Antibody replacements against a MoaD family protein

The target is a MoaD family protein from Eubacteriales.

Target sequence: MAIYVKFMSYLSNITGTSEYHIKNPCKTMEDVMEHLMDQFPDLREELFDEFGDIGYIYQIILNGRRILWPGEKEISVLPGDEILFLAFLGGG

Starting antibody Fv, numbered sequentially along each chain: VH: QVQLQQSGGGSVKPGGSLKLSCSASGFTSLMAKYSWVRQTPEKRLEWVASMIILQPPQYPDTVKGRFTISRDTVKNIVYLQMSSLRSEDTAMYYCVRTRGPNQYWGQGTTVTVSS VL: DVLLTQTPLSLPVSLGEQASISCRSSQSLLDSNGYNLLEWYLQKPGQSPKLLIYKGSNRASGVPDRFSGSGSGTDFTLKISRVEAEDLGIYYCFQDLQTPYTFGGGTKLEIK

Computed backbone of the complex, before any changes:
């Protein structure tokens, strides 16, 4: 059973896909994020500043609940969990 | 690799207008900060505009009300609209993209304001 | 406005020697997190400025380790441990703590 990841809006253009399934064992959101950053290197620069803080236009949703990053990076994850990355785009 | 290609410079009389363009290629970031920096003939560097997505642009008082920075996130173009130009605005104008430790500068565009 | 004063204005040096450039700020450049929002740039003849040091002491990507930034608050120093020909040009300090963001007047590094 996999962890299901969705990339919405602009982020799917960066990753090249709107959906991605993590089959590797992950225990925390930090494990998930490390896997995603290895798989999609351009996503790291887009999502995070040099201090590891998430950009203000982005949100991470775990099973319908917004999580704080990096403040809640140790939240447990389980096979079958759904993780959604949202981007709120400005003008243009 | 990100590359910034500038265009739109030239000569105008005082009171005139110009619009500078800065086209980004390669990986571009929504969270990147875009700035315009000018270099006077005396080689002084001056910040003249900056913007980050979904925040108000910032300007020094010397250009506020006359210059407008804007960004087309679909085309990846940053603009500097300049109006009410003065001889003191004569400079080489650079666009700059900053995201964390990564910073890129355009090649520069000359603006000359003279009678 | 924050005034940045660079000294010296011109710094003649022999290749292989150490160079030291000072930037003094009229106000502290420490932000609320304790970071010094002071950058150093090099502009070689005919080129755009290039970032060397950010946040007072961090080298930008690709910058050789012979460049080092130090200082805090109002006093900052850029050192080049062994000057090479490719290091020649004009050095600028820059603050982005508060608007208007400002540059120092520049220091020209040149061969003695």
């Amino acid at each position: 059973m996999a962890i299901y990841v969705k990339f919405m809006s602009y982020l799917s253009n960066i990753t090249g896909t709107s959906e991605y399934h993590i089959k590797n064992p992950c225990k925390t959101m930090e494990d998930v994020m490390e896997h995603l950053m290895d798989q999609f290197p351009d996503l790291r620069e887009e999502l995070f500043d040099e201090f590891g803080d998430i950009g203000y236009i982005y949100q991470i949703i775990l099973n319908g609940r917004r999580i704080l990053w990096p403040g809640e990076k140790e939240i447990s994850v389980l096979p079958g969990d759904e993780i959604l990355f949202l981007a709120f785009l400005g003008g243009g | 690799q990100v590359q910034l290609q500038q265009s739109g410079g030239g000569s105008v009389k005082p009171g005139g207008s110009l619009k500078l363009s800065c086209s980004a290629s390669g990986f571009t970031s929504l969270m990147a900060k875009y700035s315009w920096v000018r270099q006077t003939p005396e080689k002084r560097l001056e910040w003249v505009a900056s913007m980050i997505i979904l925040q108000p642009p910032q300007y020094p008082d010397t250009v506020k009300g006359r210059f407008t920075i804007s960004r087309d996130t679909v085309k990846n173009i940053v603009y500097l609209q300049m109006s009410s130009l003065r001889s003191e605005d004569t400079a080489m104008y650079y666009c700059v993209r900053t995201r964390g430790p990564n910073q890129y500068w355009g090649q520069g565009t000359t603006v000359t304001v003279s009678s | 406005d924050v005034l940045l004063t660079q000294t010296p204005l011109s710094l003649p040096v022999s290749l292989g020697e150490q160079a030291s450039i000072s930037c003094r700020s009229s106000q502290s450049l420490l932000d609320s997190n304790g970071y010094n929002l002071l950058e150093w740039y090099l502009q070689k003849p005919g080129q755009s400025p290039k970032l060397l040091i950010y946040k007072g002491s961090n080298r930008a990507s690709g910058v050789p380790d012979r460049f080092s930034g130090s200082g805090s608050g109002t006093d900052f120093t850029l050192k080049i441990s062994r000057v090479e020909a490719e290091d020649l040009g004009i050095y600028y300090c820059f603050q982005d703590l508060q608007t208007p963001y400002t540059f120092g007047g520049g220091t020209k590094l040149e061969i003695k």

All structures and effects on binding here are computed estimates, and none has been tested by experiment.

Q: Heavy Leu54, in CDR-H2, rests against target Ile57. What comes of the replacement L54I?

A: It is computed to be strongly unfavorable, and no reliable binding pose emerges. Isoleucine branches closer to the backbone, which this loop may accommodate poorly. The starting design remains the incumbent.

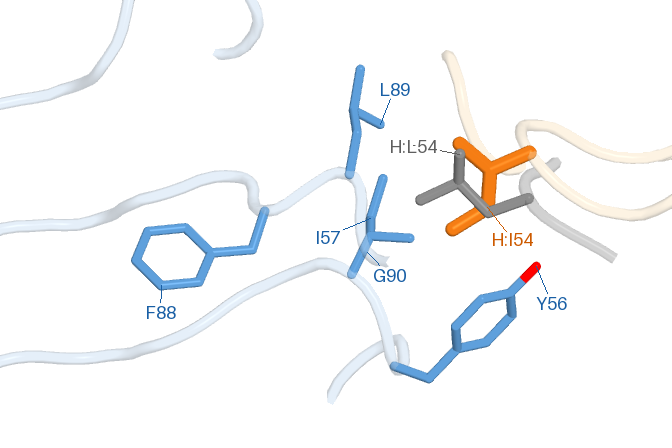
Heavy L54I near target Ile57 and Leu89, with the old side chain gray, the new one orange and target residues blue. Only one of the repeated predictions is pictured each time, with dashes for its possible hydrogen bonds; the text counts only contacts that most of the models share.

Q: Heavy Gln55 lies against target Tyr56, while light Lys55 forms a salt bridge with target Glu50 and touches Phe51. What about heavy Q55L with light K55L?

A: The calculation heavily disfavors this mutant and cannot place it with confidence. Losing the salt bridge is a plausible cause, but neither replacement is tested alone.

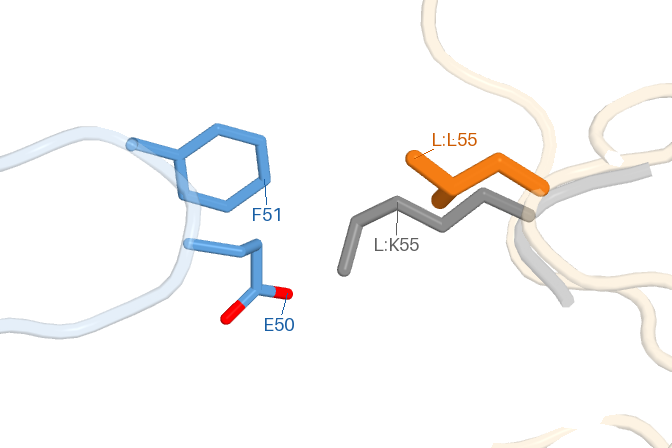
Light K55L, overlaid on the incumbent's pose, with target Glu50 and Phe51.

Q: In CDR-H1, heavy Leu30 contacts target Tyr10, Ile57 and Leu89, and heavy Met31 lies along target Gly55 to Tyr58. Both backbones hydrogen-bond to target Glu46. How do L30Y and M31F fare together?

A: They are predicted to be very damaging, leaving no dependable pose. One or both rings may be too bulky where flexible aliphatic chains fit.

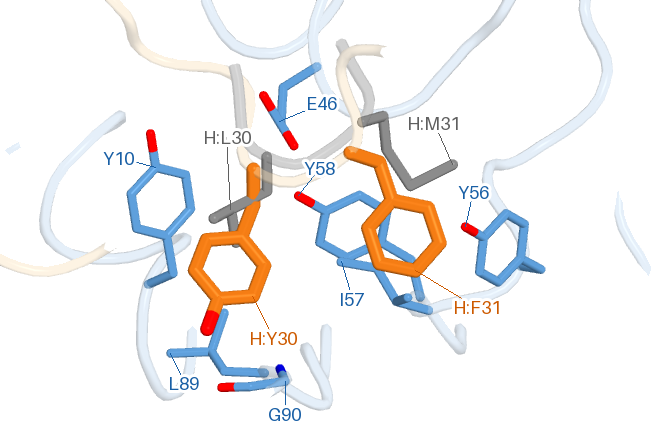
Heavy L30Y and M31F, overlaid on the incumbent's pose, near target Tyr10, Glu46 and Ile57.

Q: Heavy Gly100, in CDR-H3, grazes target Glu50, and light Leu37, in CDR-L1, has no lasting target contact. What follows from heavy G100L with light L37Q?

A: The pair is computed to be favorable, and both replacements enter the incumbent. Heavy Leu100 packs against target Glu50, and their backbones share a hydrogen bond. Heavy Pro101 and light Tyr54 also meet that glutamate, while heavy Tyr104 gains a hydrogen bond to target Glu45. Replacing a flexible glycine may settle the loop, though the light replacement could contribute too.

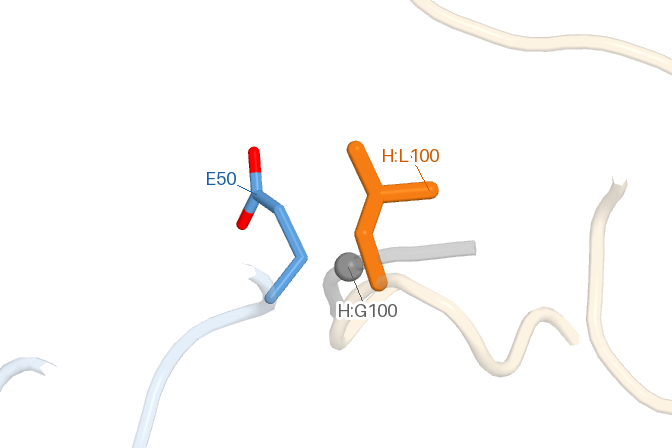
Heavy G100L beside target Glu50.

Q: Heavy Phe27, in CDR-H1, leans on target Ile14, Asp42 and Glu45, all in helices. What does F27I do?

A: It is disfavored by the calculation. Of those partners, isoleucine keeps only Asp42, and heavy Tyr104 loses its bond to target Glu45. The ring probably spans a surface that the smaller side chain cannot.

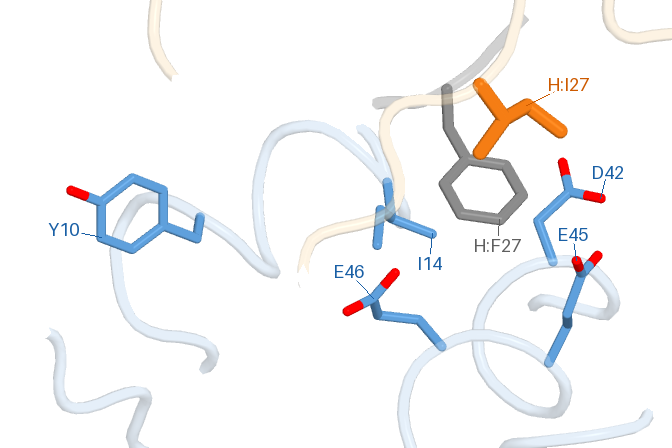
Heavy F27I among target Ile14, Asp42 and Glu45.

Q: Heavy Leu100 holds target Glu50 through packing and a backbone bond, and light Tyr35 sits against target Phe51. Suppose we combine heavy L100S and light Y35N?

A: The result is predicted to be severely damaging. Serine only brushes target Glu50, heavy Pro101 loses that contact, and asparagine has no stable partner. New CDR-H2 packing at target Tyr56 appears not to make up for these losses, though the blame cannot be divided between the replacements.

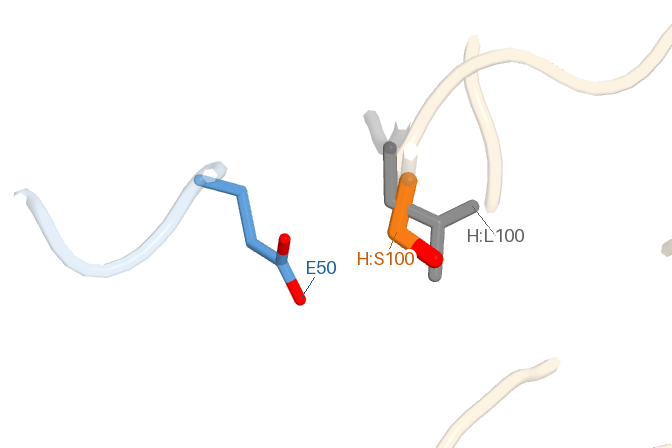
Heavy L100S beside target Glu50.

Q: Heavy Ile52, in CDR-H2, skims target Tyr56, and heavy Asn102, in CDR-H3, contacts target Glu45. What happens with I52P and N102R?

A: This mutant is computed to be highly unfavorable, and its pose is uncertain. Proline might distort its loop, or arginine might crowd the glutamate despite their complementary charges.

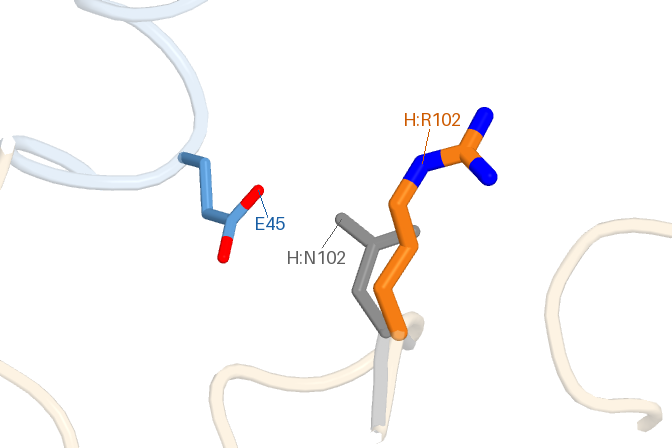
Heavy N102R, overlaid on the incumbent's pose, with target Glu45.

Q: Heavy Arg99, in CDR-H3, hydrogen-bonds to the backbone of target Glu45, Glu46 and Phe48, and lies against Glu45 and Asp49. How does R99L compare?

A: The calculation strongly disfavors it and finds no convincing pose. Arginine's guanidinium group is well suited to gathering backbone carbonyls at a helix end. Leucine's side chain cannot donate hydrogen bonds, so an anchor is probably lost.

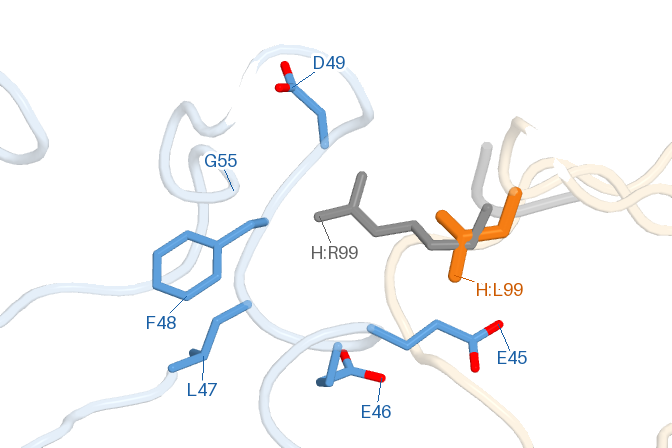
Heavy R99L with target Glu45 through Asp49.

Q: Heavy Thr28, in CDR-H1, makes glancing contact with target Ile14 and Glu46, as heavy Ile52 does with target Tyr56. What of T28K with I52K?

A: Together they are computed to be unfavorable. Heavy Lys28 gains a backbone bond to target Tyr10 and packs against Ile14, while heavy Lys52 remains marginal. Heavy Phe27, however, loses target Ile14 and Asp42, suggesting that the new contacts come at a neighbor's expense.

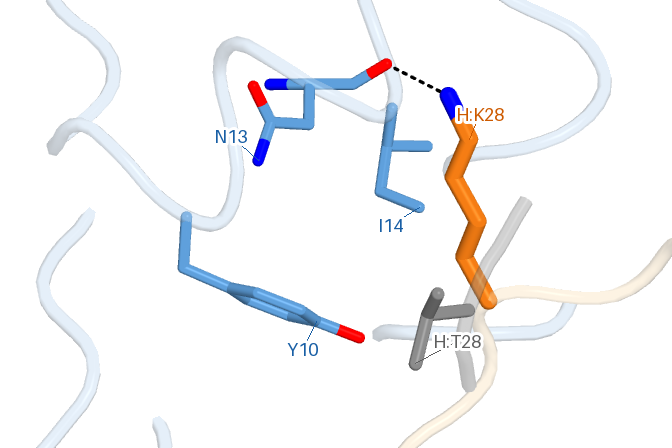
Heavy T28K near target Tyr10, Asn13 and Ile14.

Q: Take heavy Thr28 again, lightly touching target Ile14 and Glu46. What does T28W do alone?

A: It is predicted to be advantageous and joins the incumbent. Tryptophan merely grazes target Glu46, although heavy Tyr104 adds packing against target Glu45. The tryptophan's own contacts do not explain the gain, which may be indirect.

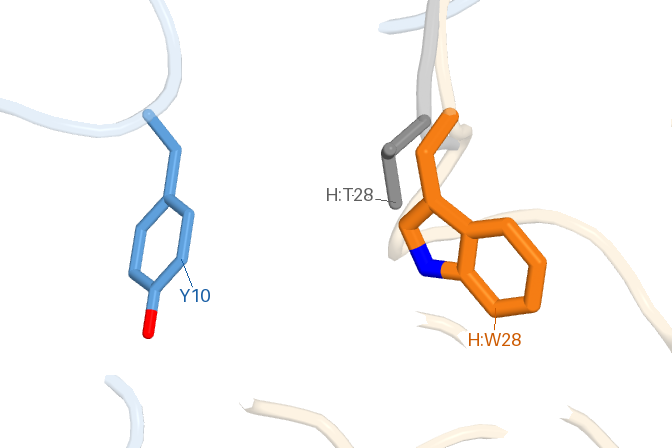
Heavy T28W near target Tyr10.

Q: Heavy Leu54 now rests on target Leu89, and light Tyr54, in the framework, on target Glu50. What would you expect of heavy L54W with light Y54R?

A: The pair is sharply disfavored by the calculation. Tryptophan reaches target Tyr56, Ile57, Phe88 and Leu89, bonding to the last one's backbone, and arginine forms a salt bridge with target Glu50. Yet heavy Phe27 and Tyr104 both let go of target Glu45, a loss that may outweigh these additions.

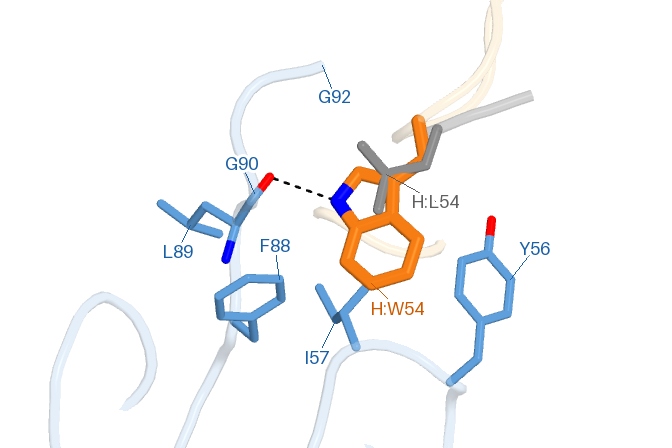
Heavy L54W among target Tyr56, Ile57, Phe88 and Leu89.

Q: Heavy Tyr104, in CDR-H3, both hydrogen-bonds to and packs against target Glu45. Where does Y104L lead?

A: It is predicted to be very damaging. Leucine makes no sustained target contact, presumably because it lacks the reach and hydroxyl that let tyrosine engage the glutamate.

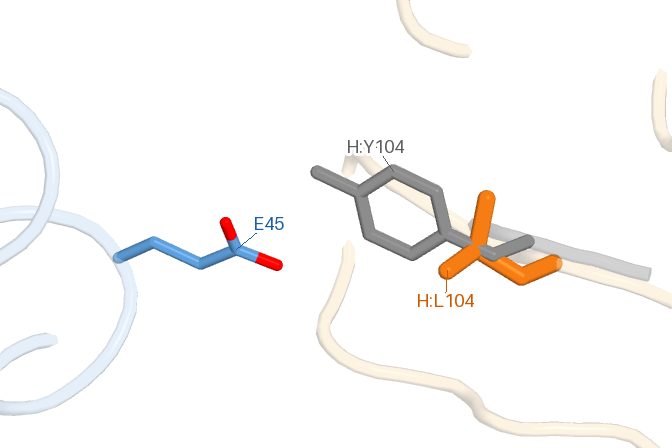
Heavy Y104L beside target Glu45.

Q: In the incumbent, heavy Ile52 lies against target Tyr56 and heavy Leu100 against target Glu50. How about I52E with L100M?

A: This combination is computed to be strongly unfavorable. Methionine keeps target Glu50, but the new glutamate finds no steady partner. Heavy Ile53 also loses packing at target Tyr56, as do heavy Phe27 and Tyr104 at target Glu45. Negative charge may suit this acidic site poorly, though methionine could share the blame.

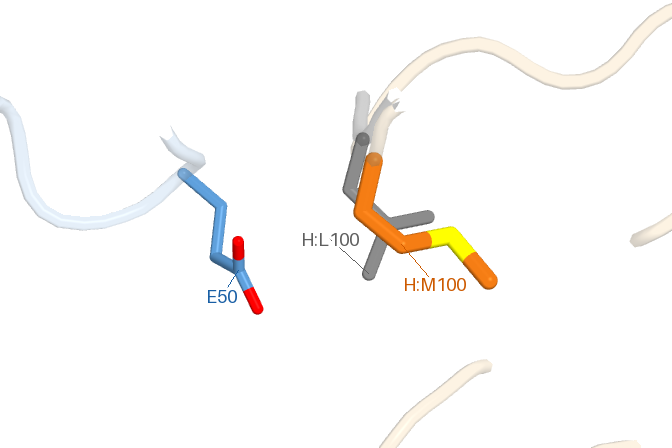
Heavy L100M beside target Glu50.

Q: Heavy Ser29, in CDR-H1, hydrogen-bonds to target Glu46. What is the effect of S29D?

A: The calculation disfavors it by a wide margin, with no trustworthy pose. Aspartate probably turns a hydrogen bond into repulsion between carboxylates.

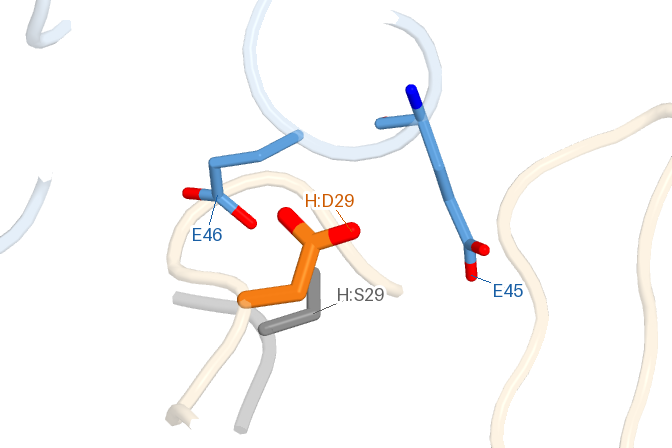
Heavy S29D, overlaid on the incumbent's pose, with target Glu45 and Glu46.

Q: Heavy Ile52 contacts target Tyr56, while light Asn33, in CDR-L1, has no regular target partner. What do heavy I52R and light N33R bring?

A: They are favored by the calculation, and this mutant becomes the incumbent. Heavy Arg52 only brushes target Tyr56, and light Arg33 only brushes target Phe51, so contacts explain little. Longer-range attraction to the acidic site is possible, but the earlier lysine pair shows that added positive charge is not always enough.

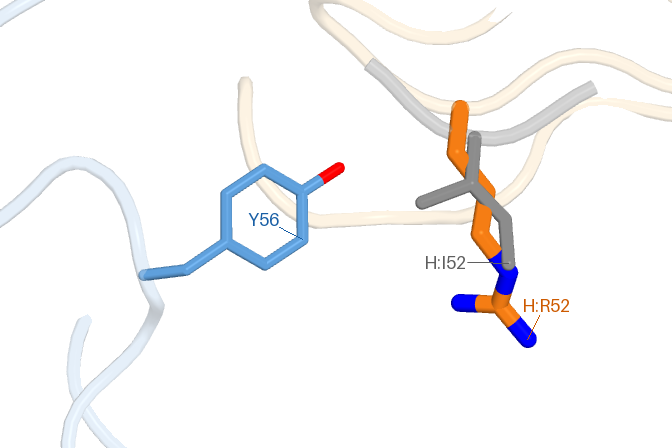
Heavy I52R beside target Tyr56.

Q: Heavy Trp28 has just a faint contact with target Glu46. How does W28H fare?

A: It is predicted to be tolerated, with essentially no change, so the incumbent keeps tryptophan. Histidine makes a backbone bond to target Tyr10, as lysine did here, suggesting that this bond brings little advantage by itself.

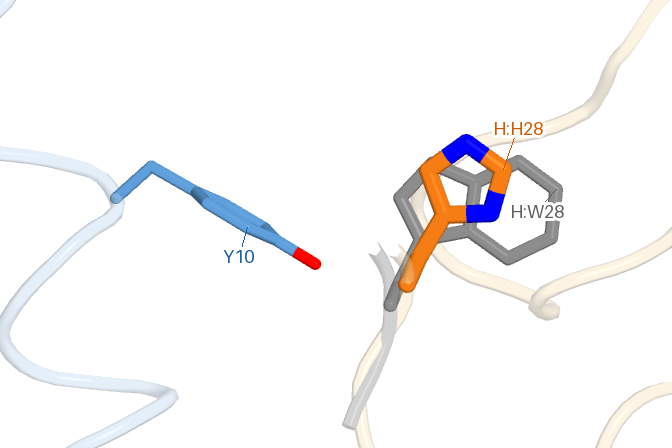
Heavy W28H near target Tyr10.

The best design overall carries heavy T28W, I52R and G100L with light N33R and L37Q. It is computed to be far more favorable than the start, and its interface is confidently predicted.

Final sequence: VH: QVQLQQSGGGSVKPGGSLKLSCSASGFWSLMAKYSWVRQTPEKRLEWVASMRILQPPQYPDTVKGRFTISRDTVKNIVYLQMSSLRSEDTAMYYCVRTRLPNQYWGQGTTVTVSS VL: DVLLTQTPLSLPVSLGEQASISCRSSQSLLDSRGYNQLEWYLQKPGQSPKLLIYKGSNRASGVPDRFSGSGSGTDFTLKISRVEAEDLGIYYCFQDLQTPYTFGGGTKLEIK

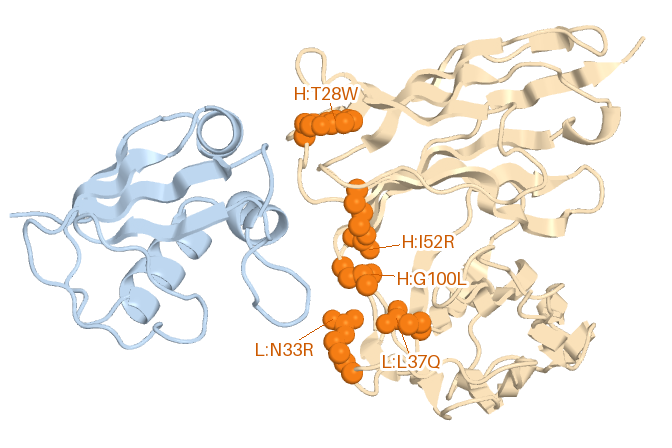
The final complex, with the target pale blue, the binder pale orange and side chains that differ from the start as orange spheres.

What, then, does this target want? The predictions favor hydrogen-bond donors and well-placed positive charges along its acidic stretch. Heavy Arg97, Asn102 and Tyr104 engage target Glu45, heavy Ser29 bonds to target Glu46, and heavy Arg99 grips the nearby target backbone. Around target Glu50 and Phe51, the favored arrangement combines the charge of light Lys55 with packing from heavy Leu100 and light Tyr35 and Tyr54.

Elsewhere, the predictions favor an aromatic ring at heavy position 27 and the existing aliphatic side chains at heavy 30, 31 and 54, facing target Tyr10, Gly55 to Tyr58, and Leu89. Heavy positions 28 and 52 allow some variation. The calculations argue against an acid at heavy 29, leucine at heavy 99 or 104, isoleucine at heavy 27 or 54, and new contacts that come at the cost of the hold on target Glu45.